Side-chain substitutions in a minibinder against a helix-turn-helix protein

The starting design was a 78-residue minibinder that rested its second and third helices against a helix-turn-helix protein, covering a site made of both helices and loops.

Target sequence: MVETYVRKEPYTLKMLRAKYDLTQAQAGKKVGVSADVWHNWEKAKTFPNIPQLQKIEEEFNVTYNDIIFLTNNNV

Starting binder sequence: SSEKAKEDAKKVEEKLKEMKEKIEGGEILTKEEFIEMLDFIQGSEFESPEEALAHYFILVELWYLNKRKAAEAAAANQ

In silico complex, binder last:
């Protein structure tokens, strides 16, 4: 029997935002930051601090283990 | 420069190791200490963004270890 590897389904912050059909400003508002701060997180220029990360987990119903902060190849 | 990135990474590793040793030794670190450490990581130069991210996740793991230790200490005082 061939086992299918259960791939962990990681989400970038951009994918999480798109899942809920949010702009960067709307996503930022959910966690108490500006659109610019959210944008910089999506580009991995800065990272959420611990309280902000916990707010992301709560508001987007994920754990930090499910989040990818990596830039893609076109960065 | 590459030399600065190597120096910065070494300092970050030393600080994270120190934090880990304190937590494992029973010290409960403050939220402010974690915020300051993140600022230190983000102010550091790394050879790649992947390296910066790796250090960020180590800090996040230390936060959850610290939180468990704090909860265990609080339960022991009941």
């Amino acid at each position: 029997m061939v086992e299918t590897y259960v791939r962990k389904e990681p989400y970038t912050l951009k994918m999480l935002r798109a899942k809920y059909d949010l702009t960067q400003a709307q996503a930022g508002k959910k966690v108490g930051v500006s659109a610019d701060v959210w944008h910089n997180w999506e580009k991995a220029k800065t990272f959420p601090n611990i309280p902000q990360l916990q707010k992301i987990e709560e508001e987007f119903n994920v754990t930090y283990n499910d989040i990818i902060f990596l830039t893609n190849n076109n960065v | 420069s590459s030399e600065k990135a190597k120096e910065d990474a070494k300092k970050v590793e030393e600080k994270l190791k120190e934090m880990k040793e304190k937590i494992e030794g029973g010290e409960i670190l403050t939220k402010e200490e974690f915020i300051e450490m993140l600022d230190f990581i983000q102010g550091s130069e790394f050879e790649s963004p992947e390296e910066a991210l790796a250090h960020y996740f180590i800090l996040v793991e230390l936060w959850y270890l610290n939180k468990r230790k704090a909860a265990e200490a609080a339960a022991a005082n009941q």

From the binder's second helix, Lys31 lay against target Pro51 and Leu38 against target Asn49, while Gln42 touched target Thr46 and hydrogen bonded to the backbone of target Phe47. On the third helix, Glu50, Ala52, Leu53, Tyr56 and Phe57 covered the target's loop residues Phe47, Pro48, Phe69 and Leu70. Farther along, binder Val60, Glu61, Trp63 and Tyr64 met the target's helical residues Ile50, Leu53, Glu57 and Tyr64.

All structures and outcomes here were computed, with each effect judged by comparing predicted interfaces rather than by measurement. Each round tested a substitution on the best design so far, the incumbent.

In round 1, Leu38Ser was computed to be favorable. Serine kept the contact with target Asn49, and others appeared nearby: binder Phe34 and Leu59 reached target Ile50, and binder Ile35 reached target Pro51. A smaller side chain probably let the binder settle closer to this nonpolar patch. The Ser38 variant became the incumbent.

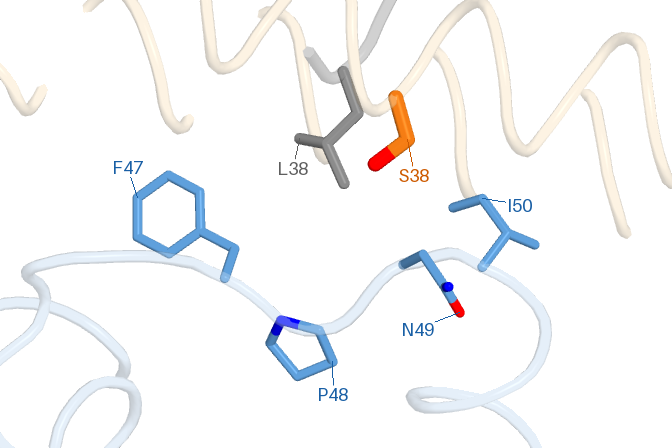
Leu38Ser beside target Asn49 and Ile50, with the old side chain in gray, the new one in orange and target residues in blue. Only one of the repeated predictions is pictured each time, with dashes for its possible hydrogen bonds; some don't hold up in repeat predictions, and the text doesn't count them.

Round 2 tried Ser38Met, which was predicted to destabilize the complex. Methionine touched target Ile50 as well as Asn49, and binder Ala52 met target Phe47. However, binder Lys31 and Ile35 left target Pro51, and binder Leu59 left target Ile50. Like leucine, methionine seemed bulky enough to hold its neighbors away. Ser38 stayed.

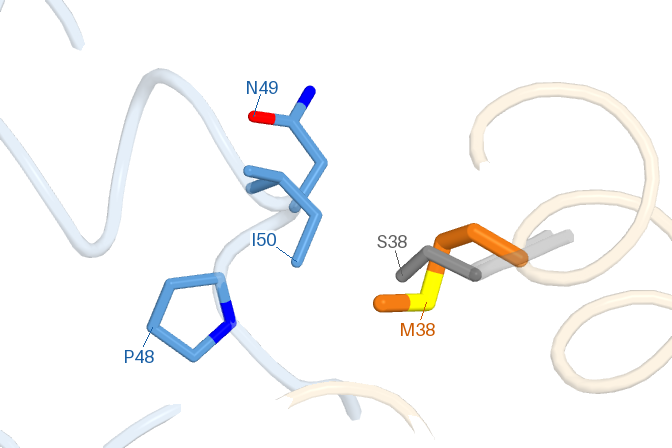
Ser38Met with target Pro48, Asn49 and Ile50.

Gln42Tyr, in round 3, was computed to be strongly unfavorable. Glutamine had rested on target Phe47 and hydrogen bonded to its backbone. The variant could not be placed reliably on the target, so its contacts offered no explanation, although a rigid ring might fit poorly where a slender amide had approached the main chain. Gln42 was kept.

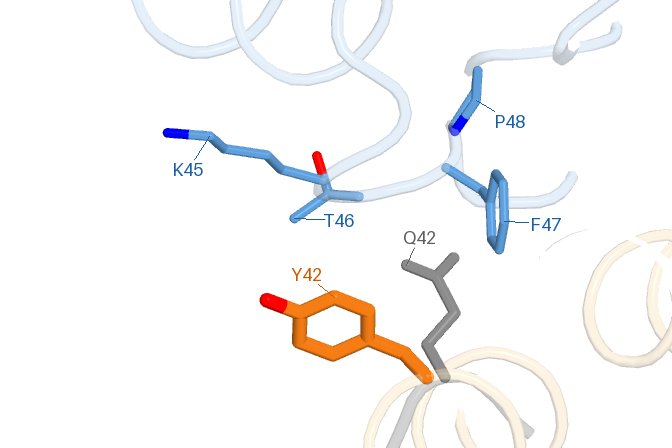
Gln42Tyr near target Lys45, Thr46, Phe47 and Pro48.

At the same position, Gln42Ile was predicted to destabilize the complex in round 4. Isoleucine still touched target Phe47, but its hydrocarbon side chain could not supply the hydrogen bond. Binder Phe34 also parted from target Ile50, and binder Tyr64 lost its packing against target Glu57. Both replacements suggested that this loop suited glutamine's shape and polar tip, and the incumbent stood.

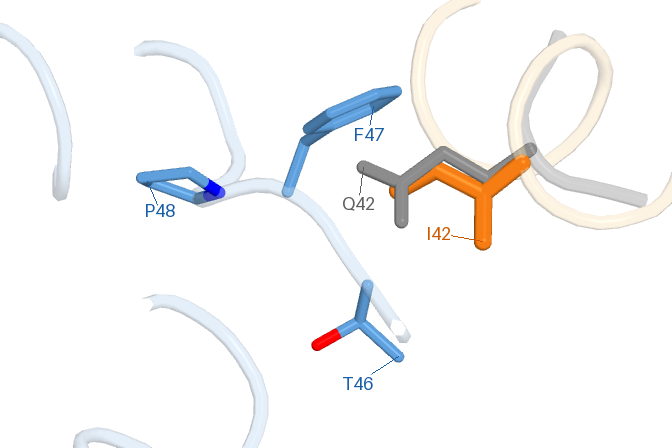
Gln42Ile alongside target Thr46, Phe47 and Pro48.

Round 5 made the binder substitution Tyr64Arg, with an essentially neutral computed effect. Tyrosine had hydrogen bonded to target Glu57 and leaned on target Tyr64. Arginine formed a salt bridge with that glutamate and still touched target Tyr64, which gained a hydrogen bond from binder Glu61. One polar arrangement apparently served as well as the other, so the tyrosine remained.

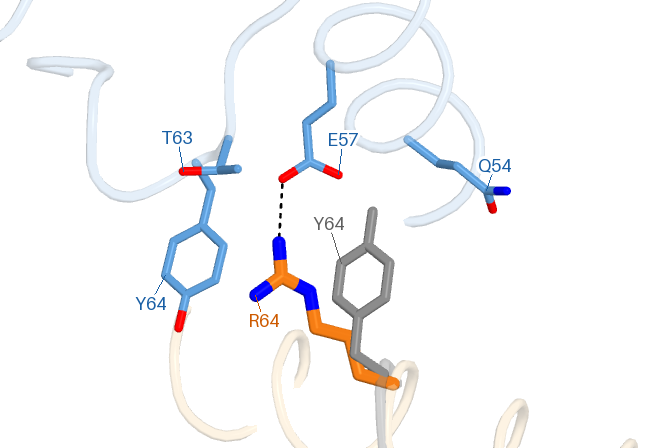
Binder Tyr64Arg facing target Gln54, Glu57 and Tyr64.

In round 6, Phe34Leu was computed to be unfavorable. The phenylalanine ring had reached target Ile50, whereas leucine made no lasting contact with the target. Both side chains are hydrophobic, so the difference probably lay in reach. Phe34 was retained.

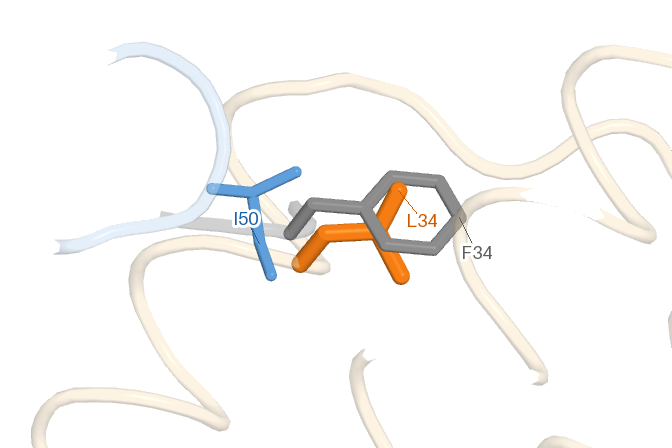
Phe34Leu with target Ile50.

Lys31Ile followed in round 7 and was predicted to stabilize the complex. Lysine had touched only target Pro51, while isoleucine covered Ile50 too. A branched hydrocarbon plausibly matched this nonpolar patch better than a flexible, charged chain, outweighing some lost packing between binder Tyr64 and target Glu57. Ile31 joined Ser38 in the incumbent.

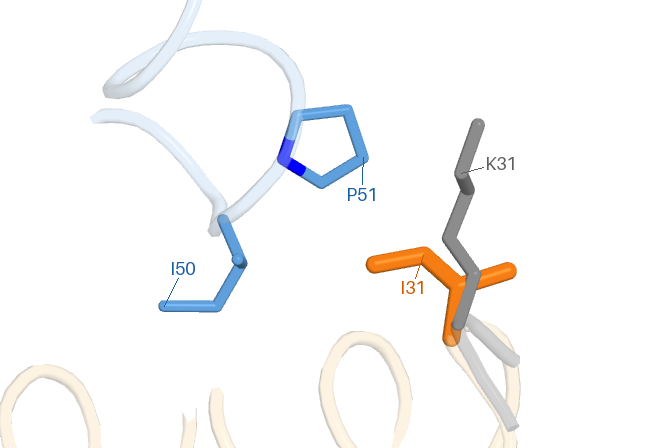
Lys31Ile next to target Ile50 and Pro51.

For Ile35His, in round 8, the computed effect was highly unfavorable. Isoleucine had sat against target Pro51, but histidine only grazed target Asn49. Binder Phe34 also lost target Ile50, and binder Ser38 lost target Asn49. The polar ring may have unseated this whole stretch of the second helix, and it was not carried forward.

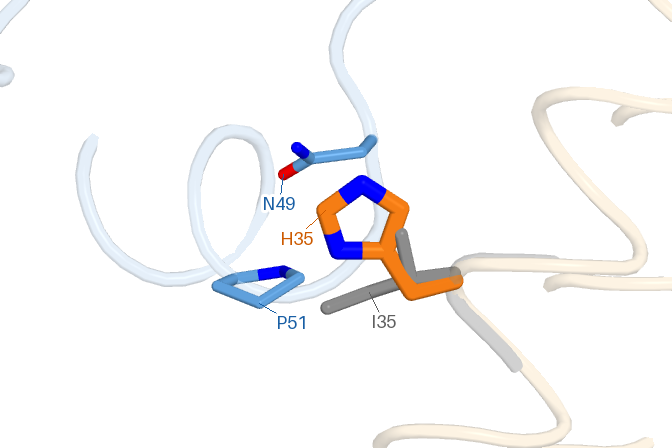
Ile35His near target Asn49 and Pro51.

Round 9 tested Glu50Phe, which was predicted to leave stability about unchanged. Phenylalanine preserved glutamate's contact with target Leu70 and extended to Val75, the target's last residue. Chain ends are often mobile, which may be why the added contact brought no clear benefit. Glu50 stayed in the binder.

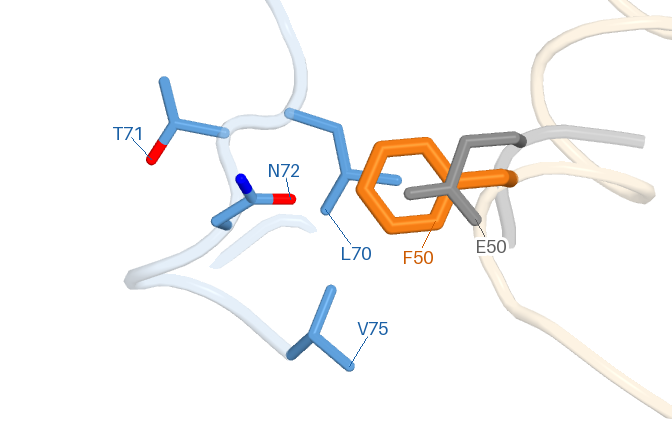
Glu50Phe with target Leu70, Thr71, Asn72 and Val75.

In round 10, binder Leu53Arg was predicted to destabilize the complex. Leucine had nestled among target Phe47, Phe69 and Leu70, and arginine held only the phenylalanines. Binder Pro49 and Glu50 also came away from target Leu70, as did binder Tyr56 from target Phe69. A charged group was probably a poor match for this hydrophobic cluster, and the leucine was kept.

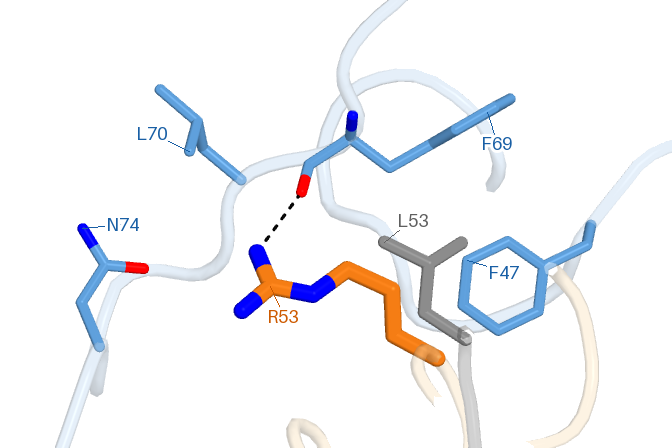
Binder Leu53Arg among target Phe47, Phe69 and Leu70.

Glu50Arg was computed to be roughly neutral in round 11. Arginine lay against target Leu70 as glutamate had, and binder Glu61 gained a hydrogen bond to target Tyr64. With acidic, aromatic and basic residues faring alike, binder position 50 appeared to care little about side-chain chemistry. The incumbent was unchanged.

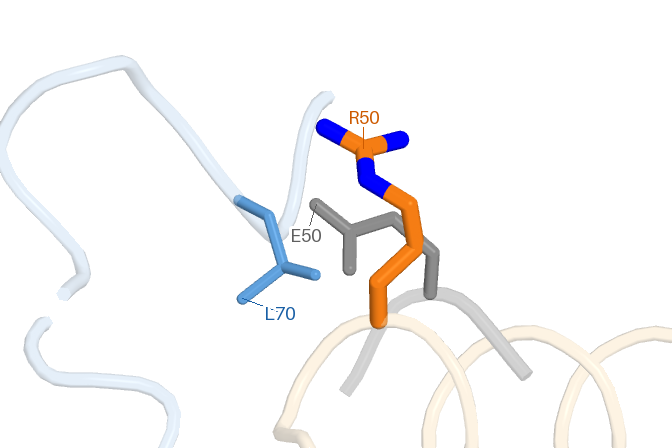
Glu50Arg beside target Leu70.

Round 12 introduced Phe57Asn, which was computed to be favorable. Phenylalanine had packed against target Tyr64 and Phe69, and asparagine instead hydrogen bonded to that tyrosine. Binder Gln42 gained contact with target Thr46, while binder Glu61 lost contact with target Tyr64. A tyrosine offers a hydroxyl as well as a ring, so a compact polar partner may have suited it, though relief of crowding could also have contributed. Asn57 was carried forward with Ile31 and Ser38.

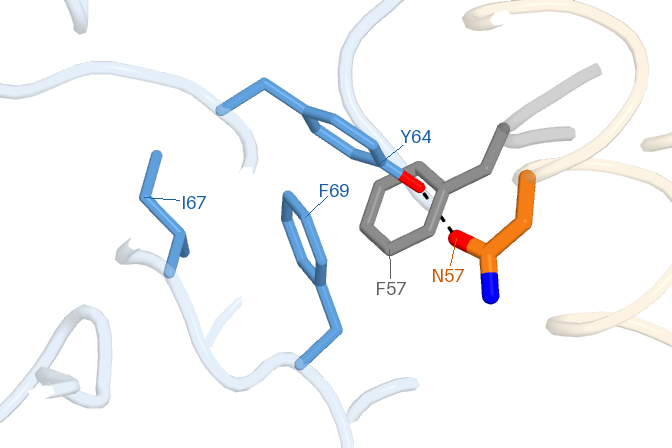
Phe57Asn with target Tyr64, Ile67 and Phe69.

Round 13 repeated binder Leu53Arg on this incumbent, and it was predicted to destabilize the complex severely. Arginine touched target Phe69 and Thr71, giving up leucine's contacts with target Phe47 and Leu70. Binder Pro49 and Glu50 again lost target Leu70. With the neighboring Phe57 gone, the binder may have depended more heavily on this leucine, which it retained.

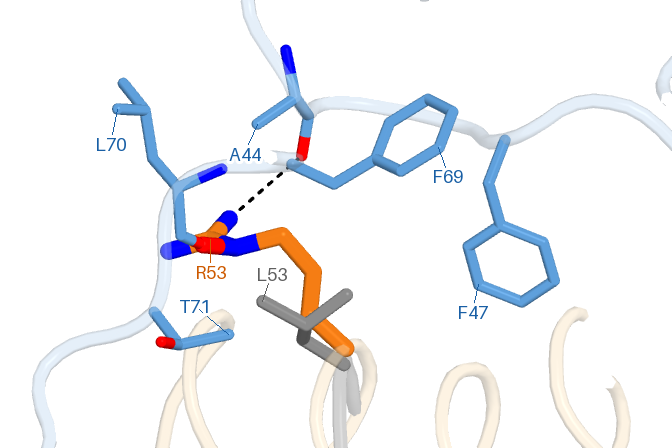
Binder Leu53Arg near target Phe47, Phe69, Leu70 and Thr71.

In round 14, Ile31Tyr made little difference to predicted stability. Tyrosine covered target Ile50 and Pro51 as isoleucine had, and added packing and a hydrogen bond with target Gln54. Meanwhile, binder Gln42 lost its hydrogen bond to the backbone of target Phe47. The gain and the loss may have offset each other, and Ile31 remained.

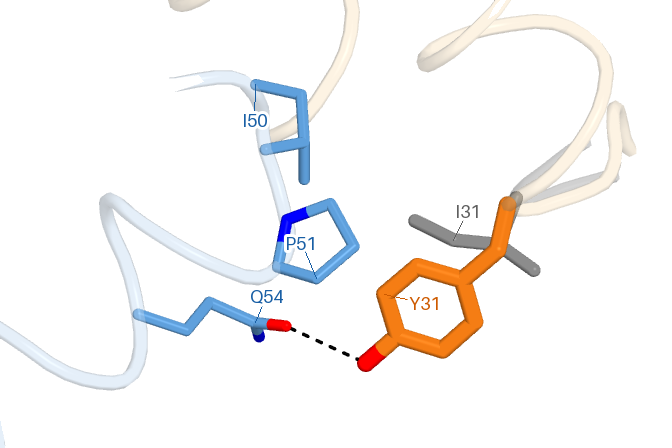
Ile31Tyr alongside target Ile50, Pro51 and Gln54.

Ala52Val, in round 15, was computed to be unfavorable. Alanine had only brushed target Phe47, and valine made fuller contact. Yet binder Gln42 lost target Thr46, and binder Tyr56 exchanged target Phe69 for target Tyr64. The added bulk seemed to displace useful neighboring contacts, and valine's branching also suits a helix less well. Ala52 stayed.

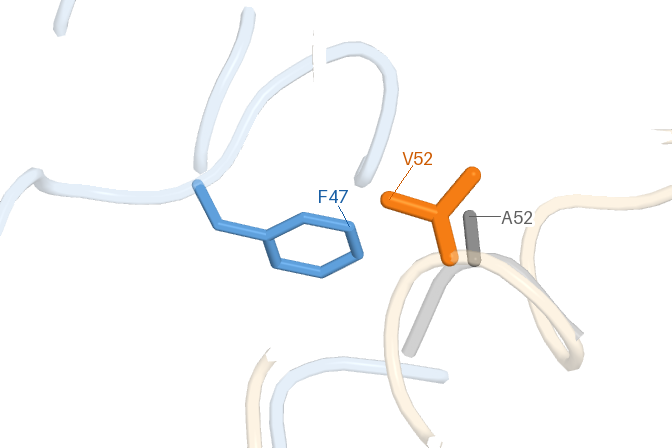
Ala52Val next to target Phe47.

Round 16 tested Tyr56Ala, for which a large destabilization was predicted. Tyrosine had spanned target Phe47, Pro48 and Phe69 while hydrogen bonding to the proline's backbone. Alanine scarcely reached target Phe47 and Tyr64, and binder Val60 separated from target Leu53. Ring and hydroxyl were removed together, so their contributions could not be told apart. The incumbent kept Tyr56.

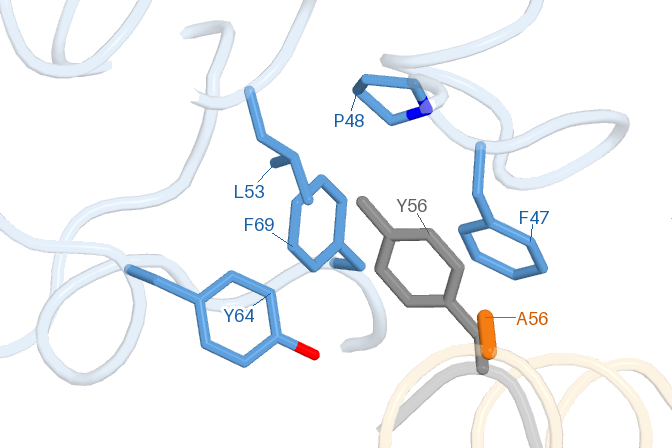
Tyr56Ala with target Phe47, Pro48, Leu53, Tyr64 and Phe69.

Binder Tyr64Arg returned in round 17 and was again computed to be about neutral. In place of tyrosine's hydrogen bond to target Glu57, arginine bonded to target Asn65 and rested on target Tyr64, which binder Tyr56 now touched as well. This part of the target seemed to offer interchangeable polar partners. The substitution was not adopted.

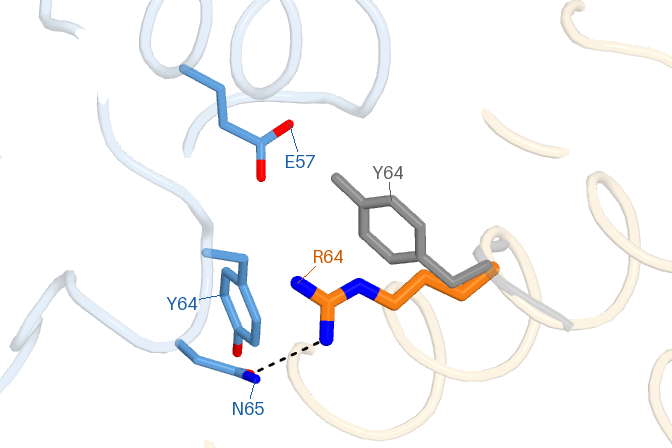
Binder Tyr64Arg near target Glu57, Tyr64 and Asn65.

In round 18, Val60Met was computed to be strongly unfavorable. Valine had fitted against target Leu53 and Tyr64, while methionine kept the tyrosine but traded the leucine for target Ile50. Binder Ile31, Pro49 and Trp63 lost target Pro51, Leu70 and Gln54, respectively. Such scattered losses suggested that the longer side chain had shifted the whole binder. Val60 was retained.

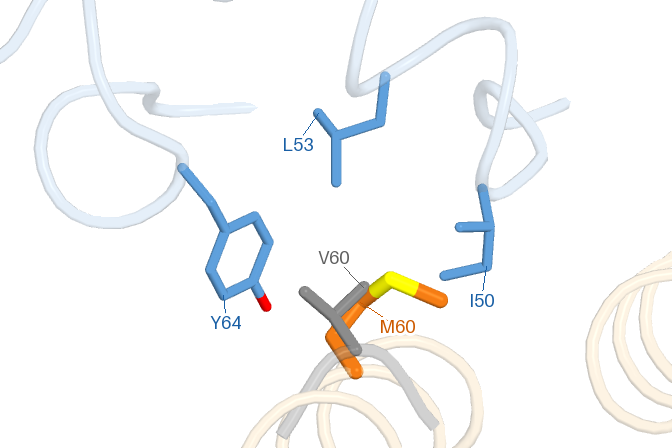
Val60Met among target Ile50, Leu53 and Tyr64.

The best design overall was Lys31Ile/Leu38Ser/Phe57Asn. Its interface was predicted with confidence and computed to be far more favorable than that of the starting design.

Final binder sequence: SSEKAKEDAKKVEEKLKEMKEKIEGGEILTIEEFIEMSDFIQGSEFESPEEALAHYNILVELWYLNKRKAAEAAAANQ

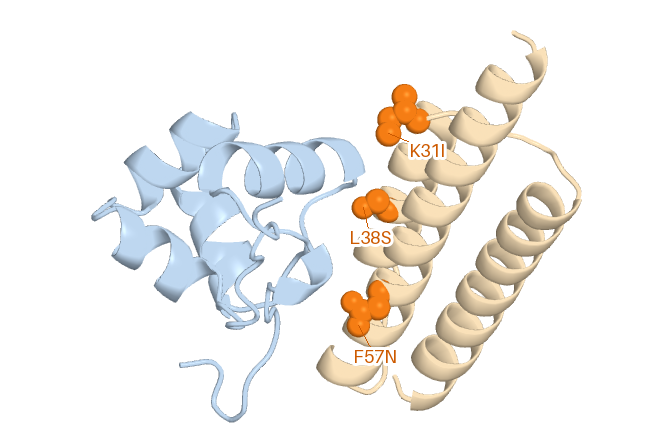
The final complex, with the target in pale blue, the binder in pale orange and side chains that differ from the start as orange spheres.

Taken together, the predictions favored nonpolar cover for two patches on this target. Target Ile50 and Pro51 were best served by isoleucine or tyrosine at binder position 31, phenylalanine at 34 and isoleucine at 35. The target's loop cluster of Phe47, Pro48, Phe69 and Leu70 called for binder Leu53 and Tyr56, with a compact Val60 nearby against target Leu53 and Tyr64. The preferred polar contacts were hydrogen bonds from binder Gln42 and Tyr56 to the target's loop backbone, and from binder Asn57 to target Tyr64. Small side chains were favored at binder positions 38 and 52, while positions 50 and 64 tolerated the replacements tried.

On the binder, the predictions argued against extra bulk at 38, 52 or 60, arginine at 53, histidine at 35, smaller side chains at 34 or 56, and aromatic or aliphatic replacements for Gln42. They favored side chains that met the target while leaving their neighbors' contacts in place.